A minibinder for an archaeal CBS domain-containing protein

A lysine is the most distinctive residue of the site considered here, holding a positive charge one helical turn from a nonpolar isoleucine and leucine. It belongs to the target, a CBS domain-containing protein from Archaea.

Target sequence: MKVKDLMTRNVVSIKPDESLGDVVVKFMENKISGAPVLDDEKVVGIISKADILNMNYLKKVSERVVSDVMSRHVVTVDPESSIERAARLMVNRNINRLPVVEEKKLIGIVARGDLVKALAGEKNTY

The binder is a helical minibinder of 64 residues.

Starting sequence: SKVKEELEMVDKVLEEVAKKYGIPVDESLRIYIRIMALDYGEDPTEEEVKEIIEEVIEEIKKEQ

A model of the two together, with the target as the first chain:
Amino acid sequence: MKVKDLMTRNVVSIKPDESLGDVVVKFMENKISGAPVLDDEKVVGIISKADILNMNYLKKVSERVVSDVMSRHVVTVDPESSIERAARLMVNRNINRLPVVEEKKLIGIVARGDLVKALAGEKNTY
Amino acid sequence: SKVKEELEMVDKVLEEVAKKYGIPVDESLRIYIRIMALDYGEDPTEEEVKEIIEEVIEEIKKEQ
Repeated sequence: MKVKDLMTRNVVSIKPDESLGDVVVKFMENKISGAPVLDDEKVVGIISKADILNMNYLKKVSERVVSDVMSRHVVTVDPESSIERAARLMVNRNINRLPVVEEKKLIGIVARGDLVKALAGEKNTY
Repeated sequence: SKVKEELEMVDKVLEEVAKKYGIPVDESLRIYIRIMALDYGEDPTEEEVKEIIEEVIEEIKKEQ
């Protein structure tokens, strides 16, 4: 089973200059807890509710934008990669989400929970 | 929308509880409370939102 077989293709993305208040609304509306950050169609970061919650709420969170808070060292994965390789990458890098990139273009996202369920189901089939 | 109604309820409860404890409500506190409510679940009650806010206010007072 490959990453492209499990990935979410309709990816909600965030711009680097969006306010954190707008990001929270977007997370609620789409029932997500993290999203890739795109600048000019290029993945430049990833932002999660954990990134926002790690800020001291008294440190002017309302004056900050996504690029102030986002993780800049984004690990991505090729759609043709195996789900086992993607799972090992998530464990080894201690990350919960991988943007799926093909030819420098974001085409999907996979979450750790989706991979665990697929690997658990695959192991249950004899 | 249902998300708009939930956010309006969260904001209303925040204003009420913050006033009771004498805590000013700025935009940073509003953003923080909204994301804490998002963690709670899809349909928090007003009482559940009040409990979240009171816990945050308690942390504010400890930092002062």

Every structure and binding outcome described here is computed rather than measured. Each round makes a substitution in the working design, the best binder so far. At the outset this is the starting sequence, which cannot be placed on the target with confidence.

The first round makes S28→L in the binder's second helix, and predicted binding deteriorates. A small hydroxyl side chain gives way to a larger hydrocarbon, but neither version has a reliable pose, so contacts cannot explain the loss. Serine stays.

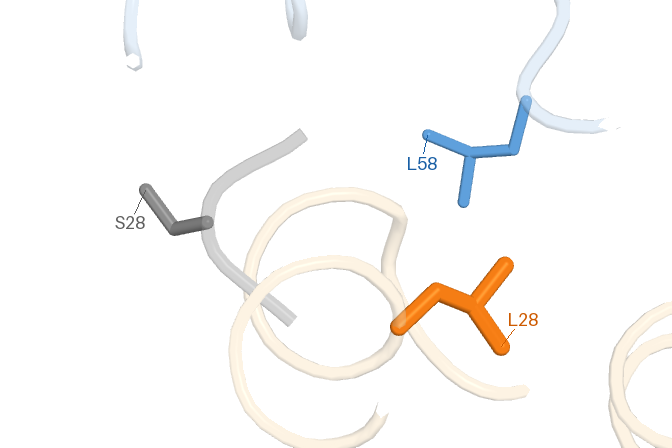
S28→L near target L58, with the old binder laid onto the new pose, the old side chain gray, the new one orange and the target's residues blue. Each close-up shows one of several predicted models, with close polar atoms joined by dashes; the text goes by what most predictions agree on, which may be fewer bonds.

If E63→Q is applied to the third helix, binding is expected to stay flat. The glutamine, neutral where glutamate is charged, grazes target N56 and L58. So light a touch apparently adds little, and the substitution is set aside.

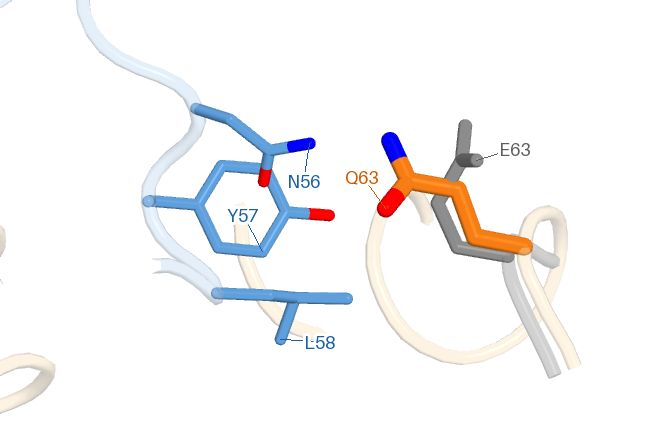
E63→Q, shown with target N56, Y57 and L58.

Consider S28→Y. Relative to the working design, predicted affinity is neither raised nor lowered. The binder's placement remains uncertain, leaving no structural account of why tyrosine is tolerated where leucine is not.

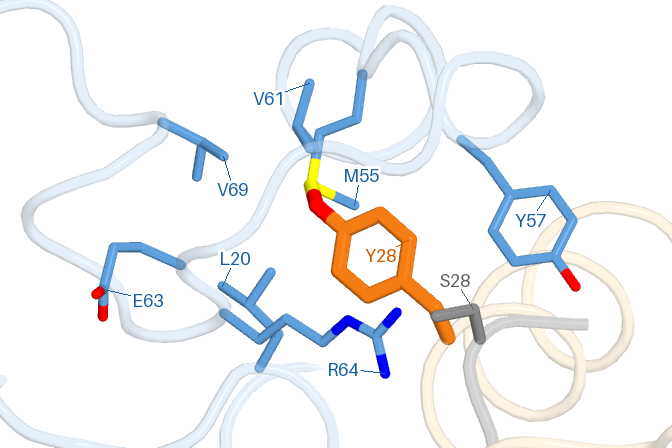
S28→Y, with target residues including M55, Y57 and V61.

The binder carrying I60→V, in the third helix, matches the working design in modelled binding. Trimming one carbon from this branched side chain leaves the pose unresolved, and isoleucine remains.

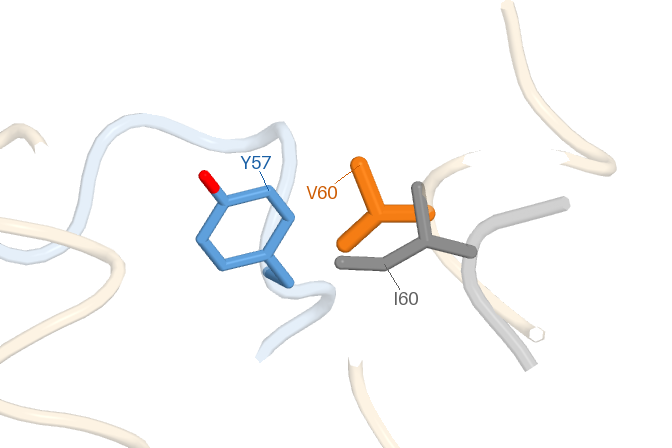
I60→V, shown with target Y57.

For Y32→L, in the second helix, the prediction is that binding holds steady. Neither the aromatic ring nor its aliphatic replacement yields a dependable pose, so the round says little about what this position does at an interface.

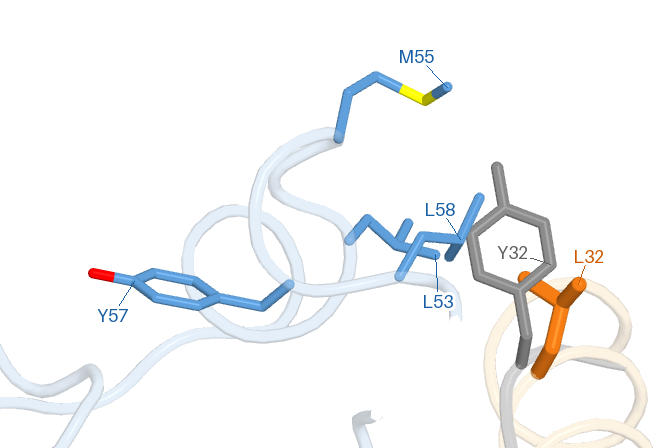
Y32→L, with target L53, M55, Y57 and L58.

If D39→E is made farther along that helix, computed binding stays level. The longer acid forms a salt bridge with target K49, but this plausible charge pair brings no overall gain. The starting sequence is still the working design.

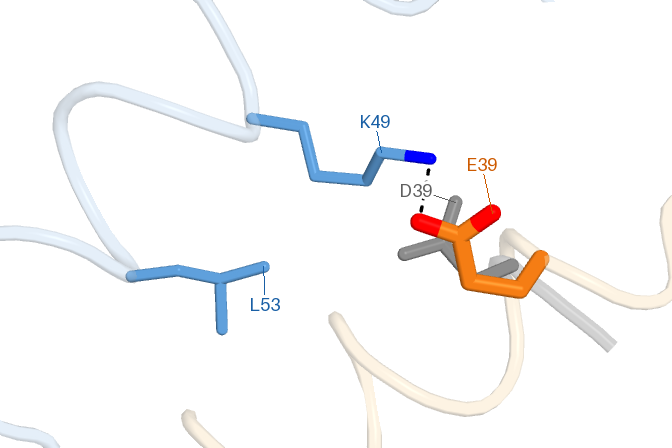
D39→E, shown with target K49 and L53.

Take L38→S, also in the second helix. Predicted affinity is raised greatly, and the binder now adopts a well-defined pose. The serine rests against target M28 and hydrogen bonds to target K49, with a backbone hydrogen bond to the same lysine as well. A likely reading is that leucine is too bulky for this close approach, whereas serine fits and offers the lysine a polar partner. L38→S is carried forward.

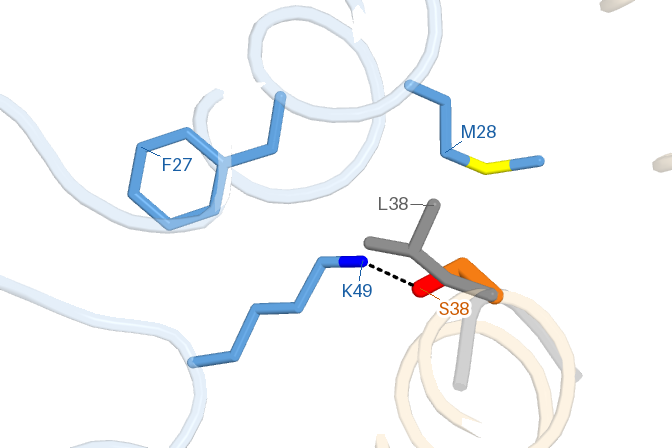
L38→S, with target F27, M28 and K49.

On this background, a binder carrying Y32→L equals the working design in predicted binding. The tyrosine lies against target L53, while leucine finds no lasting partner. Binder S28, M36 and D39 also lose their packing against target V61, L53 and K49, respectively. The contacts do not explain why these losses cost nothing, and tyrosine is retained.

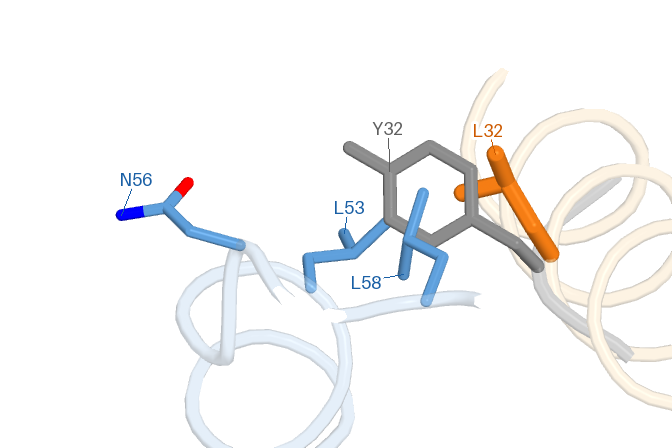
Y32→L, with target L53, N56 and L58.

The result for L7→N, in the first helix, is that modelled binding weakens. Both side chains meet target M28, but a polar amide is probably a poorer neighbor for methionine than a hydrocarbon is. Binder E6 also loses its packing with M28, and target K49 loses both the backbone hydrogen bond from binder S38 and the packing of binder D39. The substitution is dropped.

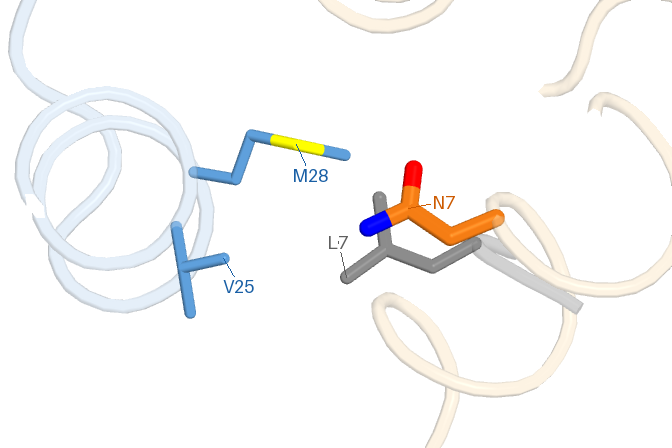
L7→N, shown with target V25 and M28.

If S28→D is applied, binding is predicted to stay where it is. The serine sits against target V61 and hydrogen bonds to the backbone of V61 and S62, as well as to the S62 side chain. Aspartate keeps these bonds, adds one to the backbone of target K60 and shifts its packing there, while binder D39 loses its packing with target K49. Either short, oxygen-bearing side chain seems able to satisfy this stretch of backbone. Serine stays.

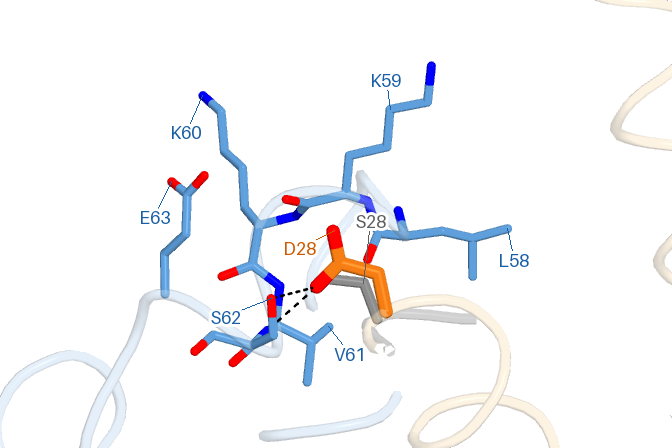
S28→D, with the target segment from L58 to E63.

Consider Y32→F, which lowers computed affinity relative to the working design. The ring still leans on target L53 without its hydroxyl, although binder S28 no longer fits against target V61. It is tempting to blame the missing hydroxyl, but leucine lacks it too, loses the same V61 contact and is tolerated. The cause remains unclear, and tyrosine is kept.

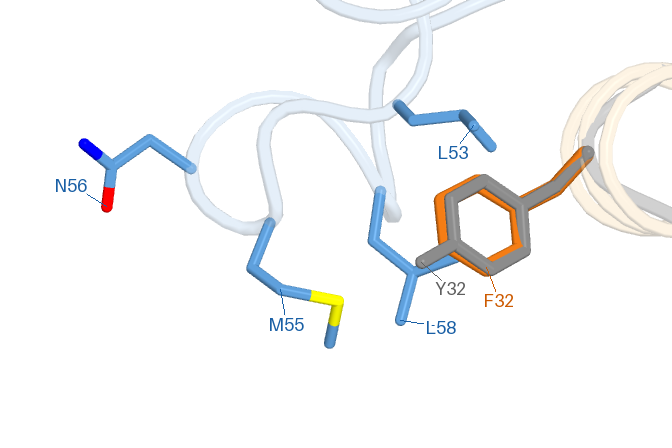
Y32→F, with target L53, M55, N56 and L58.

The binder carrying R34→E, in the second helix, falls far short of the working design in predicted binding. Arginine only brushes target V24 and V25, yet with glutamate the binder can no longer be placed reliably. Such faint contacts do not account for the loss. Reversing the charge may disturb the binder's own electrostatics or its approach to the target, and arginine remains.

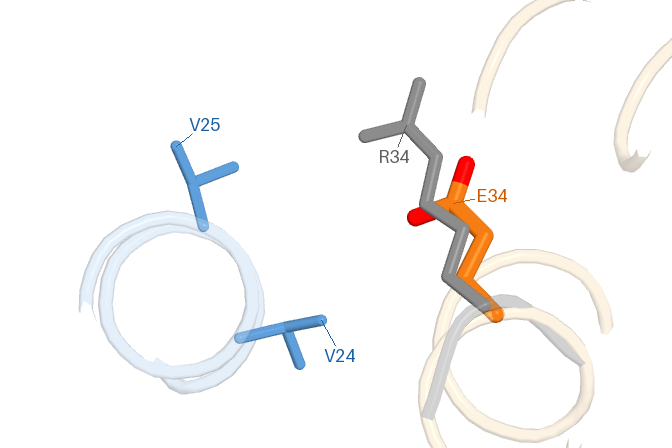
R34→E, shown with target V24 and V25.

For E63→D, expected binding holds steady. The glutamate, near the binder's C-terminus, just reaches target Y57, and the shorter aspartate makes no persistent contact. Together with the earlier glutamine, this suggests a position on the fringe of the interface. The working design is unchanged.

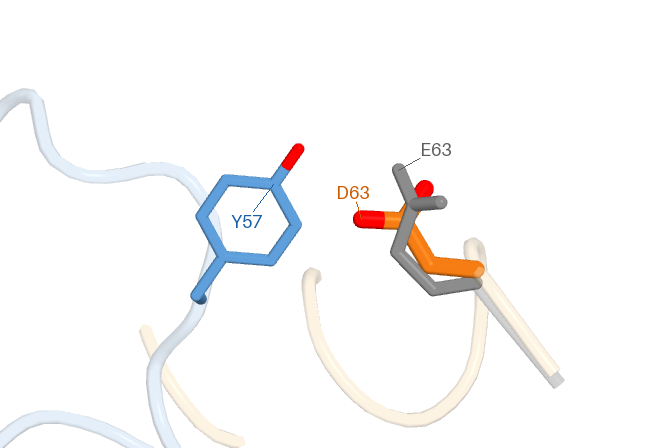
E63→D, shown with target Y57.

If E6→Q is introduced in the first helix, modelled binding stays flat. Glutamate lies against target M28, whereas glutamine only skims it. Elsewhere, binder Y32 and I60 gain contact with target L58. These shifts may offset one another, and the substitution is not kept.

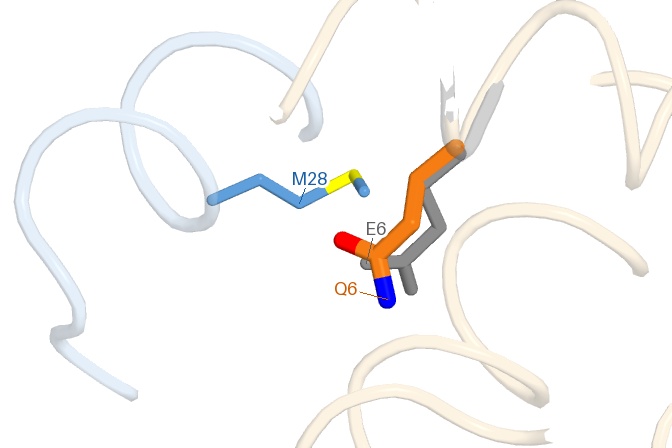
E6→Q, shown with target M28.

Take I31→V in the second helix: predicted affinity is lowered. Isoleucine spans target G21, V61 and S62. Valine keeps the first two but loses S62, and binder S28 loses its packing with V61. Because glycine has no side chain, it leaves room on a helix surface for a partner to fill, and isoleucine's extra carbon probably fills this space more completely. Isoleucine stays.

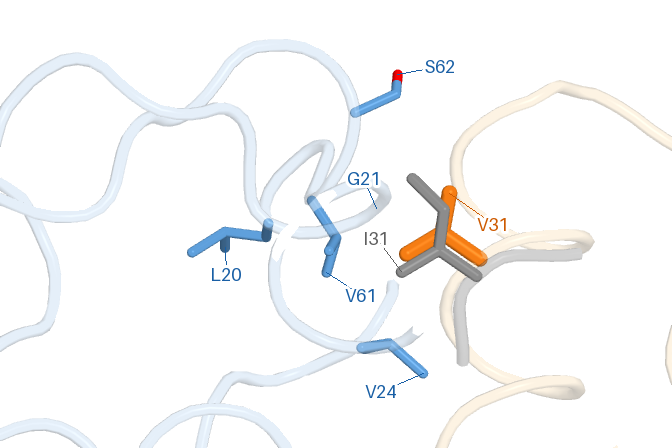
I31→V, with target L20, G21, V24, V61 and S62.

A binder carrying E27→D, early in the second helix, is on a par with the working design in computed binding. Shortening the acid reduces its contact with target S62 to a graze, and binder S28 again loses its packing with target V61. Neither contact appears decisive here, and glutamate remains.

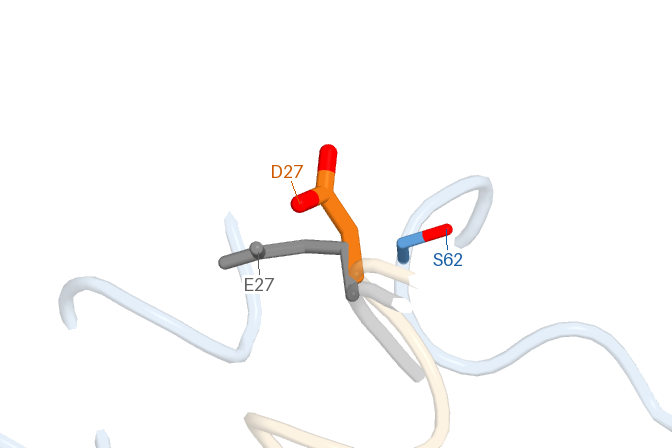
E27→D, shown with target S62.

The outcome for L7→I is that predicted binding improves. Isoleucine meets target M28 as leucine does, and binder E59 gains a contact with target Y57. Read alongside asparagine, this suggests that the position needs a nonpolar side chain and that branching nearer the backbone fits better, although the contacts alone do not show why. L7→I joins L38→S in the working design.

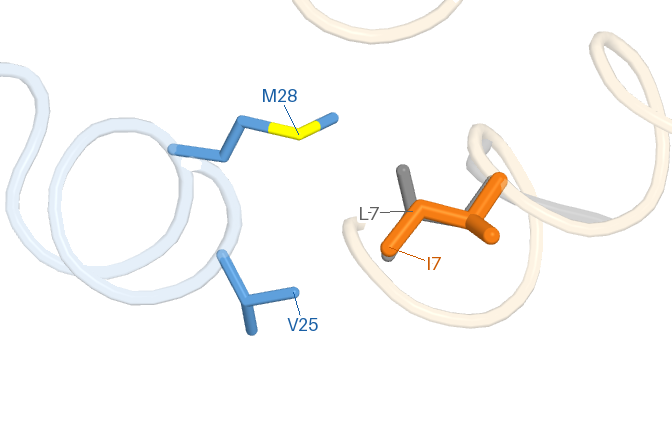
L7→I, shown with target V25 and M28.

If Y32→T is applied to this design, binding is expected to drop sharply. Tyrosine now bridges target L53 and Y57, while threonine reaches only Y57. Binder D39 gains a salt bridge with target K49 but also leaves L53. Threonine may be too small and polar to cover this surface, though the earlier tolerance of leucine shows that losing L53 cannot be the whole explanation. Tyrosine is retained.

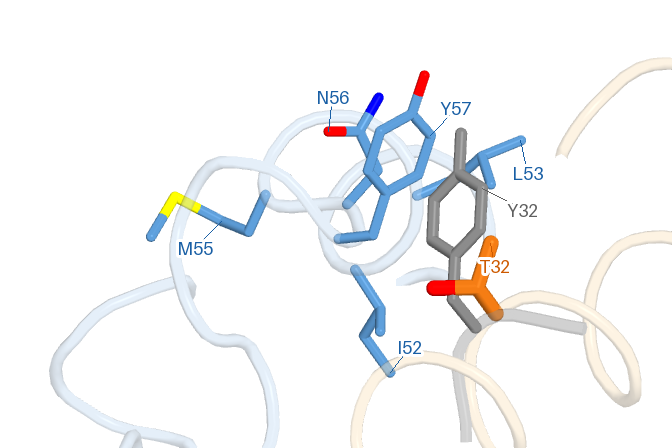
Y32→T, with target I52, L53, M55, N56 and Y57.

Consider I35→A in the second helix. Relative to the working design, predicted affinity is raised. Isoleucine touches target V24, K49, I52 and L53, and alanine keeps only V24 and L53. Binder E59 also gives up target Y57, but binder Y32 gains a hydrogen bond to the backbone of L53. The smaller side chain plausibly lets the helix settle into a position where that bond can form, so that fit improves even as contacts are shed. I35→A is kept.

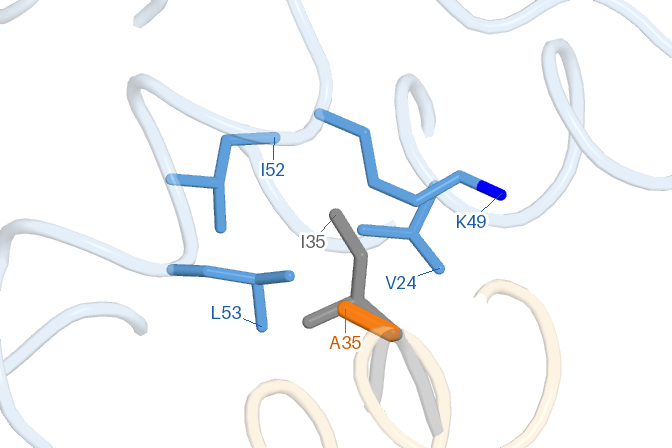
I35→A, with target V24, K49, I52 and L53.

The best design overall carries L7→I/I35→A/L38→S. Its predicted binding is far better than that of the starting sequence, and its interface is modelled with confidence.

Final sequence: SKVKEEIEMVDKVLEEVAKKYGIPVDESLRIYIRAMASDYGEDPTEEEVKEIIEEVIEEIKKEQ

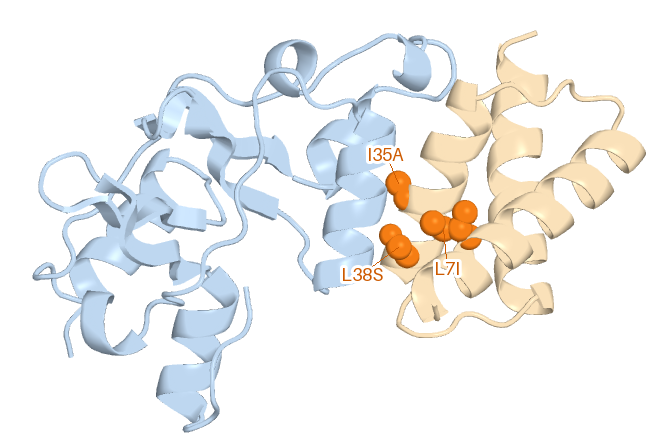
The whole final complex, with the target pale blue, the binder pale orange and the side chains of L7→I/I35→A/L38→S as orange spheres.

For this target, the predictions favor a binder whose second helix carries the interface, with small side chains at two positions. Serine at binder position 38 meets target M28 and K49, and alanine at 35 meets target V24 and L53. Larger residues are preferred earlier in the helix: isoleucine at 31 against target G21, V61 and S62, and tyrosine at 32 across target L53, N56 and Y57, with a hydrogen bond to the L53 backbone. Binder position 28 suits a short hydrogen-bonding residue, serine or aspartate, facing the target backbone at V61 and S62.

The first helix supports this arrangement by surrounding target M28 with binder V3, E6 and a nonpolar residue at 7, where isoleucine is the best of those tried. In the final model, binder M36 and D39 also cover target L53, binder L29 and I60 meet target Y57, and binder E42 forms a salt bridge with target K31, although no round establishes what these contacts are worth. Conservative substitutions at binder positions 6, 27 and 63 make little predicted difference.

The predictions disfavor the bulk of leucine at binder position 38 or isoleucine at 35, a polar amide at 7, a shorter side chain at 31, and threonine or phenylalanine at 32. Leucine at 28 also fares worse, though it is tried only in the starting sequence. They strongly favor keeping arginine at 34 over reversing its charge, even though it makes little direct contact with the target.